Student: The target is an ArsR family transcriptional regulator from Corynebacterium matruchotii.

Target sequence: MEPAILPQPDANDVLLSRILYVLAEPARLYIFTRLVTNGTVSCLDIADELNLHKSTVSHHLKIFREAGLTTTTVVGRDRKVSFRRAELDARFPGLVDALYAGAQLESLRERP

Starting nanobody sequence: QVQLVETGGGLVQPGGSLRLSCTASGFPFSIFPMNWVRQAPGKGLEWLSGISGDGKYTSYADSVKGRFTISRDNAKNTLYLQMNSLQPDDTAVYFCARNKGILSGRGLRRLNYWGQGTQVTVSS

The predicted pose of the binder on its target:
Amino acid sequence: MEPAILPQPDANDVLLSRILYVLAEPARLYIFTRLVTNGTVSCLDIADELNLHKSTVSHHLKIFREAGLTTTTVVGRDRKVSFRRAELDARFPGLVDALYAGAQLESLRERP
Amino acid sequence: QVQLVETGGGLVQPGGSLRLSCTASGFPFSIFPMNWVRQAPGKGLEWLSGISGDGKYTSYADSVKGRFTISRDNAKNTLYLQMNSLQPDDTAVYFCARNKGILSGRGLRRLNYWGQGTQVTVSS
Repeated sequence: MEPAILPQPDANDVLLSRILYVLAEPARLYIFTRLVTNGTVSCLDIADELNLHKSTVSHHLKIFREAGLTTTTVVGRDRKVSFRRAELDARFPGLVDALYAGAQLESLRERP
Repeated sequence: QVQLVETGGGLVQPGGSLRLSCTASGFPFSIFPMNWVRQAPGKGLEWLSGISGDGKYTSYADSVKGRFTISRDNAKNTLYLQMNSLQPDDTAVYFCARNKGILSGRGLRRLNYWGQGTQVTVSS
């Protein structure tokens, strides 16, 4: 059975401004860190981790795909959402690591 | 079921050192930032230190900077606090706590799971 890839932008059409817009939303910033760390995400796992409905997480993952950050592969009933790390690194050298570092540092800013 | 269990507390003389541990289970430990917070007798909660999920980034309250070191071992699902140069006003119950996945709220409200705490007493 041949997998199907849902529509996504060509890597050369991915825009920095769109990436930044997508990641400004806190739930999507969390999903981004999971993608950087694990390469893939499960809608169900994200929903459980964030205490969100599965449909809300599915909508966020659609936003990631349409911005060009992820590839969604469908095999039968199964969907695999994977991070387009190599293509993003080629197009935007250093961006993913800088965003990840920023997200990690932001989570640590506690002021007494 | 998220669980955080602190160990390593005890009685120590002024100037002494202790190493606290916090063993985590029930969530993907390496994804979540972790924190140490203390509560001295009759006082409120004081955030002390935080560490990113991958361990690369740390932050400290001014009151403990230079004396305390936070670290984690993601292979063992364990968070640590090395406490040096302890003084009587470091006497408190010490808690480990996990960040929410979504950054919302301010201060300690960003933390959604807490251990039961371990007592540290610094006295002659």

Tutor: The structures and binding effects here, however plausible, are predictions rather than measurements.

Student: Numbering sequentially along each chain, would a design with F to L at position 32 and P to A at position 33 bind less well than the starting nanobody?

Tutor: Yes, it is predicted to bind far less well. In the binder's CDR1, F32 rests against target Y30, and P33 grazes target S107 and L108. Leucine gives up an aromatic ring and alanine frees the backbone, but the edited binder has no reliable placement, so contacts cannot explain the loss. The start remains the working design.

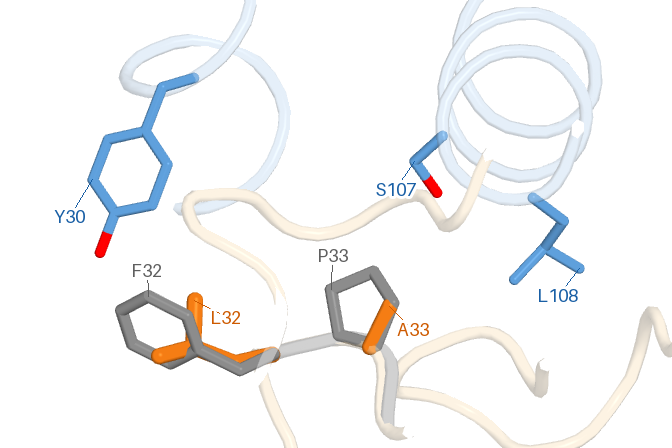
F to L at position 32 and P to A at position 33, overlaid on the earlier pose, with old side chains gray, new ones orange and target Y30, S107 and L108 blue. These views use one predicted model apiece and draw its polar contacts as dashes; the text follows the consensus of the predictions, so the two can differ.

Student: Is a design with I to W at position 51, S to I at position 59 and G to Q at position 101 a better binder?

Tutor: No, it is a poorer binder in the predictions. Binder I51 and S59 lightly touch target L108, while G101 in CDR3 brushes target Y30 and L50. All three replacements are larger, so crowding is possible, though no dependable pose emerges to show it.

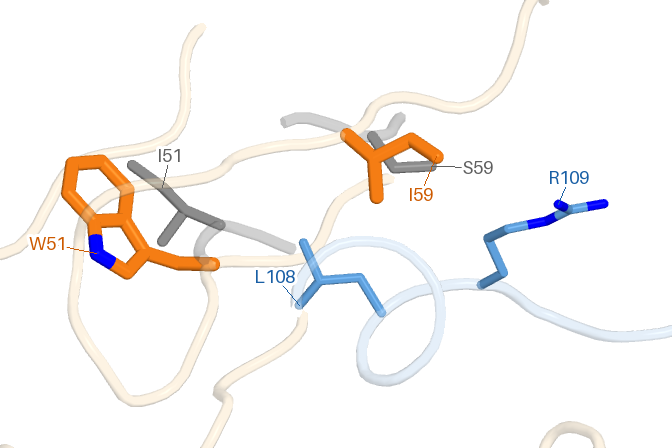
S to I at position 59 and I to W at position 51, with target L108 and R109.

Student: Is binding gained or reduced with D to N at position 54 and I to L at position 102?

Tutor: Predicted binding is greatly reduced. Binder D54 skims target Y100 and Q104, and I102 lies against target A27 and L50. Losing a charge or moving a side-chain branch might disturb these fits, but the new contacts are uncertain and neither edit can be singled out.

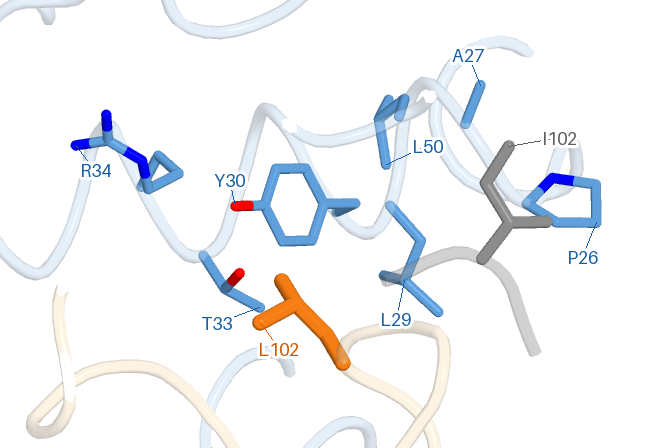
I to L at position 102, overlaid on the earlier pose, with target P26, A27, Y30, L50 and their neighbors.

Student: Do P to R at position 28 and L to N at position 103 bring about stronger binding?

Tutor: Yes, stronger binding is predicted, and this becomes the working design. Binder P28 hardly reaches target E49, whereas R28 forms salt bridges with target D45 and E49, despite lying near the target's positive R34. Binder L103 contacts target E106 and S107, and N103 keeps only S107. The new charge pairs may outweigh the repulsion, though the two edits' effects are not separated.

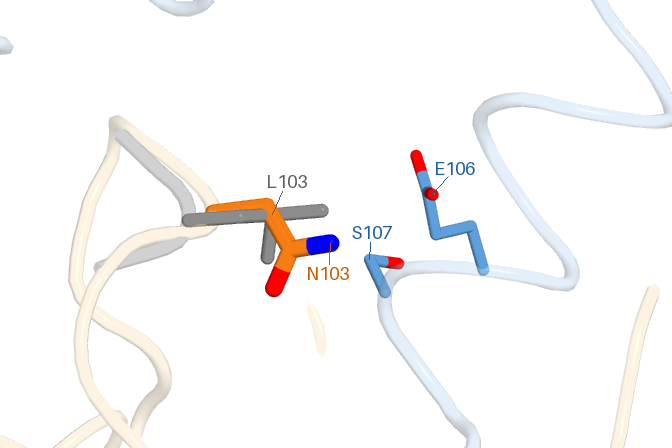
L to N at position 103, with target E106 and S107.

Student: Would a design with R to P at position 28 and F to L at position 32 bind less well than this working design?

Tutor: Yes, far less well, according to the prediction. Proline cannot make the salt bridges from binder R28 to target D45 and E49, and leucine replaces a ring that now only grazes target Y30. CDR1 may lose its hold, but no trustworthy pose confirms that.

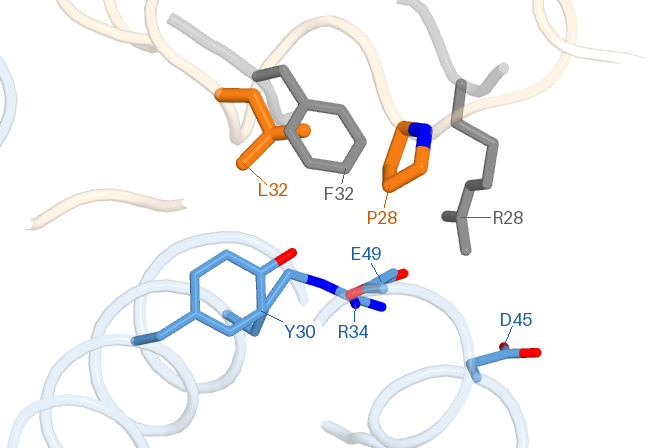
R to P at position 28 and F to L at position 32, with target Y30, R34, D45 and E49.

Student: Do F to L at position 32 and P to A at position 33 make a better binder now that it carries R28 and N103?

Tutor: No, it is expected to be a much poorer binder. Beforehand, binder F32 has only light contact with target Y30, as P33 does with target S107 and L108. Afterward the placement is uncertain. Such faint contacts don't explain so large a loss.

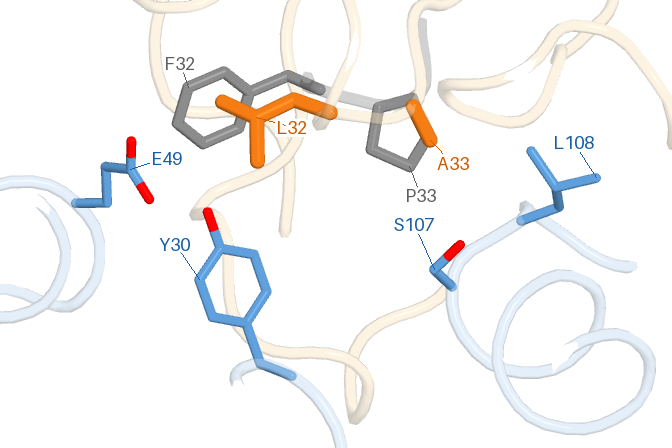
P to A at position 33 and F to L at position 32, with target Y30, E49, S107 and L108.

Student: Is binding gained or reduced with R to P at position 28 and P to A at position 33?

Tutor: It is sharply reduced in the prediction. The binder loses the arginine that pairs with target D45 and E49, along with the proline beside target S107 and L108. Shifting a proline could also reshape CDR1, although this design has no settled pose to inspect.

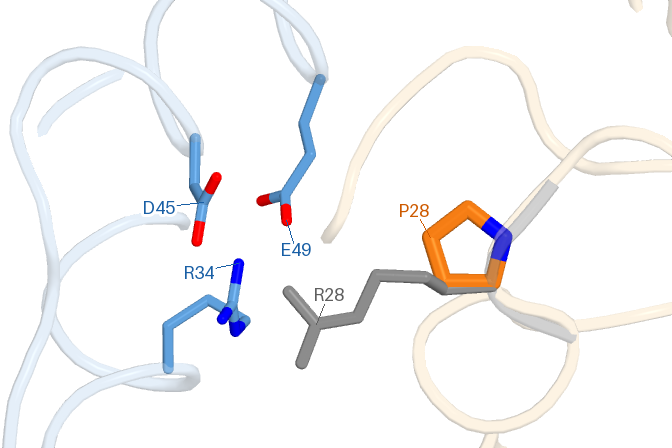
R to P at position 28, overlaid on the earlier pose, with target R34, D45 and E49.

Student: Do R to Y at position 28 and G to D at position 107 bring about stronger binding?

Tutor: No, computed binding weakens greatly. Tyrosine lacks the charge that binder R28 offers target D45 and E49. Binder G107 brushes target R111, so an aspartate there might seem attractive, but it also restricts the backbone more than glycine. Without a reliable new pose, either cost remains a guess.

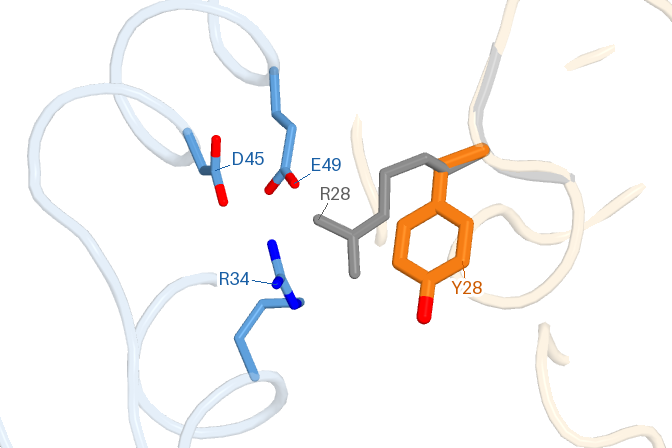
R to Y at position 28, overlaid on the earlier pose, with target R34, D45 and E49.

Student: Would a design with G to P at position 101 and N to L at position 103 bind less well than the working design?

Tutor: No, it is predicted to bind better, and both edits join R28 in the working design. Where binder G101 only skims target Y30, E49 and L50, P101 sits against Y30 and L50. Binder L103 regains target E106 while keeping S107. Proline plausibly supplies a compact nonpolar surface and steadies CDR3, though leucine may share the credit.

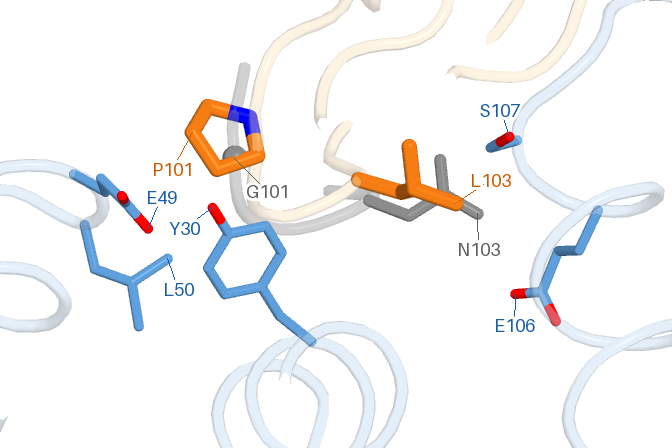
G to P at position 101 and N to L at position 103, with target Y30, E49, L50, E106 and S107.

Student: Is a design with R to P at position 28, F to L at position 32 and P to A at position 33 a better binder?

Tutor: Yes, it is predicted to be far better, and it becomes the working design. Binder P28 rests on target E49, giving up arginine's salt bridge to target D45 but also its repulsion from target R34. Binder L32 meets target Y30 more fully than F32, while A33, like P33, just touches target S107 and L108.

Elsewhere, binder I31 gains contact with target T37, and binder G53 and D54 gain backbone hydrogen bonds to target Q104. Hydrogen bonds from binder D54 to target Y100 and from binder R110 to the backbone of target S107 disappear.

Student: How does that square with the earlier designs carrying these edits?

Tutor: Those all have glycine at binder position 101. The very first edited design differs from this one only there, so P101 is decisive in this setting. Binder P101 and L32 both lean on target Y30, which suggests that the two loops fit it cooperatively.

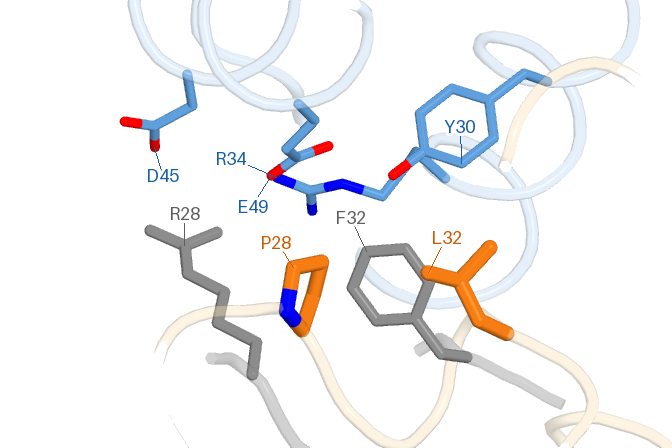
R to P at position 28 and F to L at position 32, with target Y30, R34, D45 and E49.

Student: Is binding gained or reduced with S to R at position 30, D to I at position 54 and R to Q at position 110?

Tutor: Modelled binding is heavily reduced. In the working design, binder S30 grazes target T37, D54 hydrogen-bonds to target Q104, and R110 bonds to the backbone of target E106 and R109. A branched isoleucine or shorter glutamine might upset these polar contacts, but the edited binder cannot be placed with confidence.

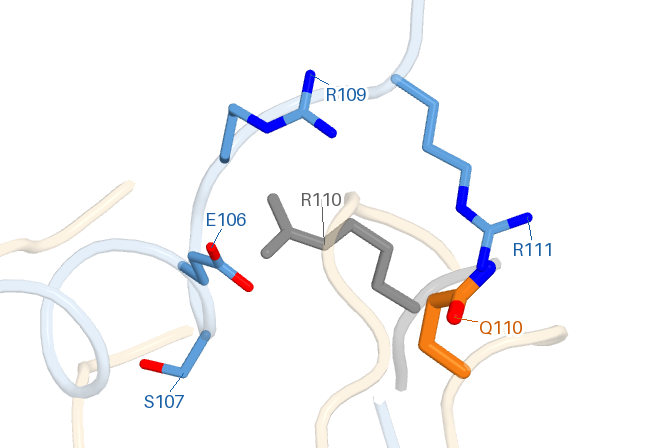
R to Q at position 110, with target E106, S107, R109 and R111.

Student: Do I to E at position 102 and R to Y at position 110 bring about stronger binding?

Tutor: No, predicted binding is much weaker. Binder I102 nestles against target P26, A27 and L50, whereas E102 scarcely reaches P26 and L50, probably because a charge suits that nonpolar patch poorly. Binder Y110 lies against target R111 but lacks arginine's bonds to the backbone of target E106 and R109. Binder G107 also loses its backbone bond with target R111, and a new one between binder R106 and target R109 apparently cannot compensate.

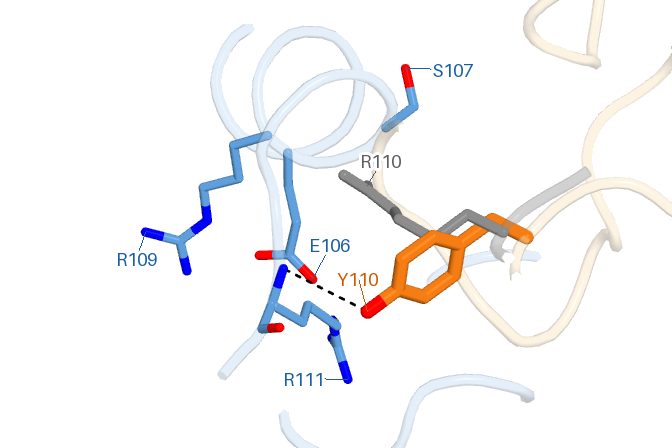
R to Y at position 110, with target E106, S107, R109 and R111.

Student: Would a design with G to I at position 50, Y to M at position 57 and S to V at position 59 bind less well?

Tutor: Yes, it is expected to bind far less well. Binder I50 presses on target L108, which glycine only brushes. Binder M57 keeps tyrosine's contacts with target Q104 and L105 and adds A101 and L108, while V59 meets target R111 where serine skims target L108. However, binder S52 loses its contact with target Q104, and D54 loses its backbone bond to that residue. The added nonpolar bulk may nudge CDR2 out of position.

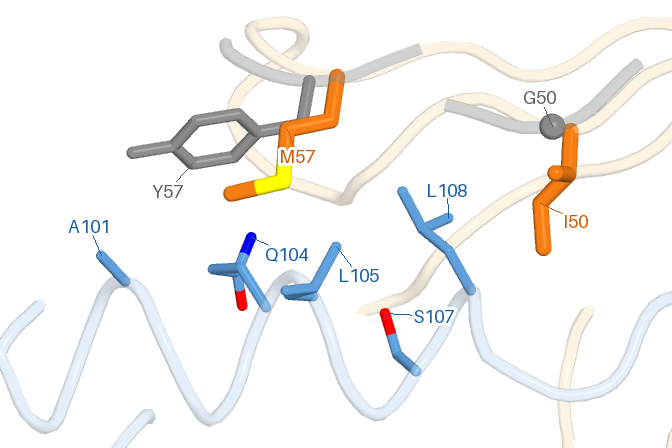
Y to M at position 57 and G to I at position 50, with target A101, Q104, L105, S107 and L108.

Student: Is a design with I to N at position 102 and L to R at position 103 a better binder?

Tutor: No, it is computed to be poorer. Of isoleucine's contacts with target P26, A27 and L50, binder N102 retains only a light touch on P26. Binder R103 merely grazes target E106, where leucine rests on both E106 and S107. Polar side chains seem to fit this stretch of CDR3 less snugly.

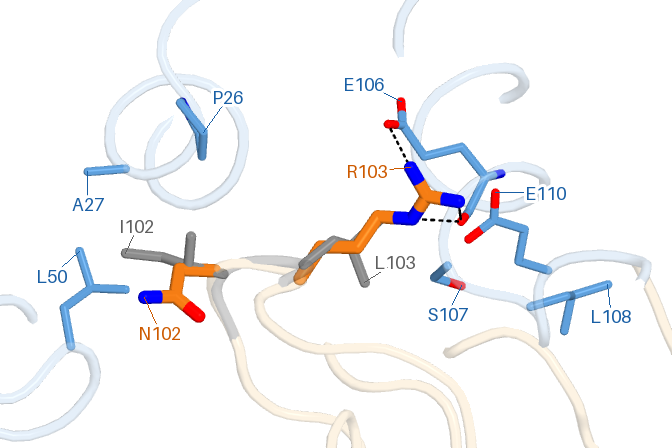
L to R at position 103 and I to N at position 102, with target P26, A27, L50, E106, S107 and their neighbors.

Student: Is binding gained or reduced with I to L at position 102 and R to K at position 110?

Tutor: The prediction is reduced binding. Binder L102 still covers target P26, A27 and L50. Binder K110, though, only skims target R109 and E110, without arginine's bonds to the target backbone, and the bond between binder G107 and target R111 goes too. Arginine's forked, hydrogen-bonding tip may matter more than its charge, but leucine could also contribute to the loss.

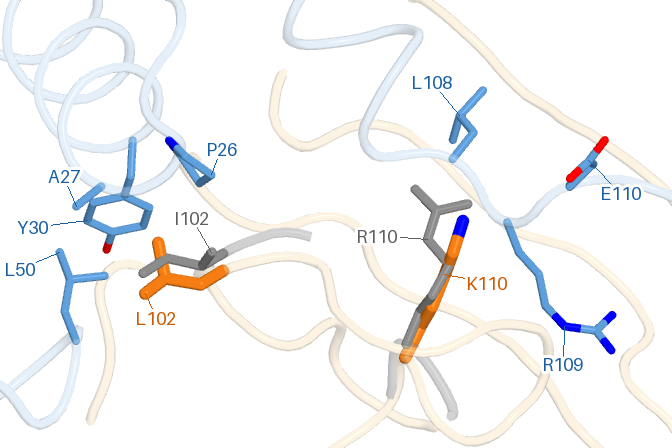
I to L at position 102 and R to K at position 110, with target P26, A27, L50, R109, E110 and their neighbors.

Student: Do S to T at position 30 and A to L at position 33 bring about stronger binding?

Tutor: No, modelled binding weakens sharply. Binder T30 loses serine's faint contact with target T37. Binder L33 presses on target S107 and L108, which alanine hardly touches, yet hydrogen bonds vanish between binder D54 and target Q104 and between binder N99 and the backbone of target S107. Leucine may act as a wedge that holds those partners apart.

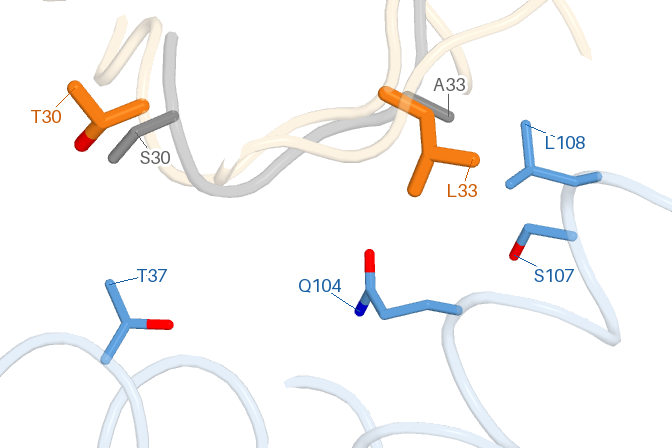
A to L at position 33 and S to T at position 30, with target T37, Q104, S107 and L108.

Student: Would a design with Y to M at position 57 and G to M at position 107 bind less well?

Tutor: Yes, far less well in the prediction. Binder M57 keeps target Q104 and L105 and adds A101. Binder M107 lies along target L108, R109 and E110 but lacks glycine's backbone bond with target R111, and binder I102 slips off target P26. Glycine may allow a close backbone approach that extra side-chain contact cannot replace, though losing the tyrosine ring could matter as well.

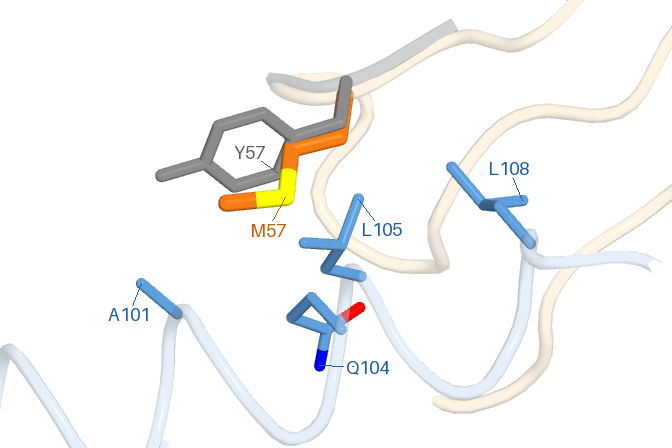
Y to M at position 57, with target A101, Q104, L105 and L108.

Student: Which design is best overall?

Tutor: The working design, which has a confident modelled interface and is predicted to bind far better than the start. Its net edits are F to L at position 32, P to A at position 33 and G to P at position 101.

Final sequence: QVQLVETGGGLVQPGGSLRLSCTASGFPFSILAMNWVRQAPGKGLEWLSGISGDGKYTSYADSVKGRFTISRDNAKNTLYLQMNSLQPDDTAVYFCARNKPILSGRGLRRLNYWGQGTQVTVSS

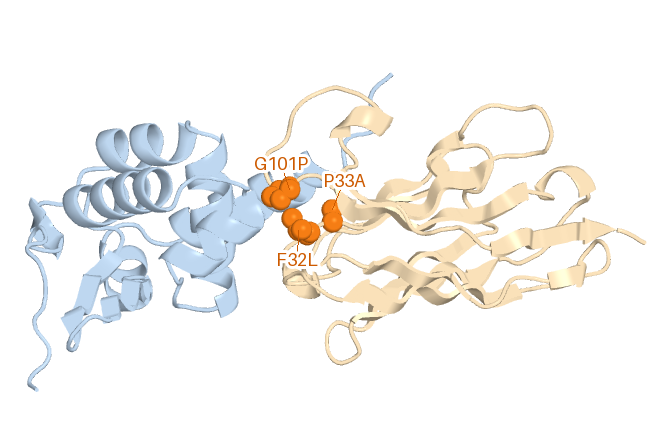
The final complex, with the target pale blue, the binder pale orange and side chains that differ from the start as orange spheres.

Student: What does this target want from a binder?

Tutor: The predictions favor compact nonpolar side chains against the target's helical patch of P26, A27, Y30 and L50. Binder I31, L32, P101 and I102 supply them, with P28 against nearby target E49. Binder L32 and A33 are favored only in designs that also carry P101.

Along target Q104 to R111, they favor hydrogen bonds involving the backbone: binder G53 and D54 to target Q104, binder N99 to target S107, binder G107 to target R111, and binder R110 to target E106 and R109. The binder's aromatic W47 and Y57, small S52 and nonpolar L103 fit around these bonds.

On the binder, the predictions therefore favor small residues at 33, 50 and 107 and arginine at 110. They disfavor polar residues at 102 and bulk that adds contact at the expense of hydrogen bonds. Because the edits come in groups, most of these single-position preferences remain inferences.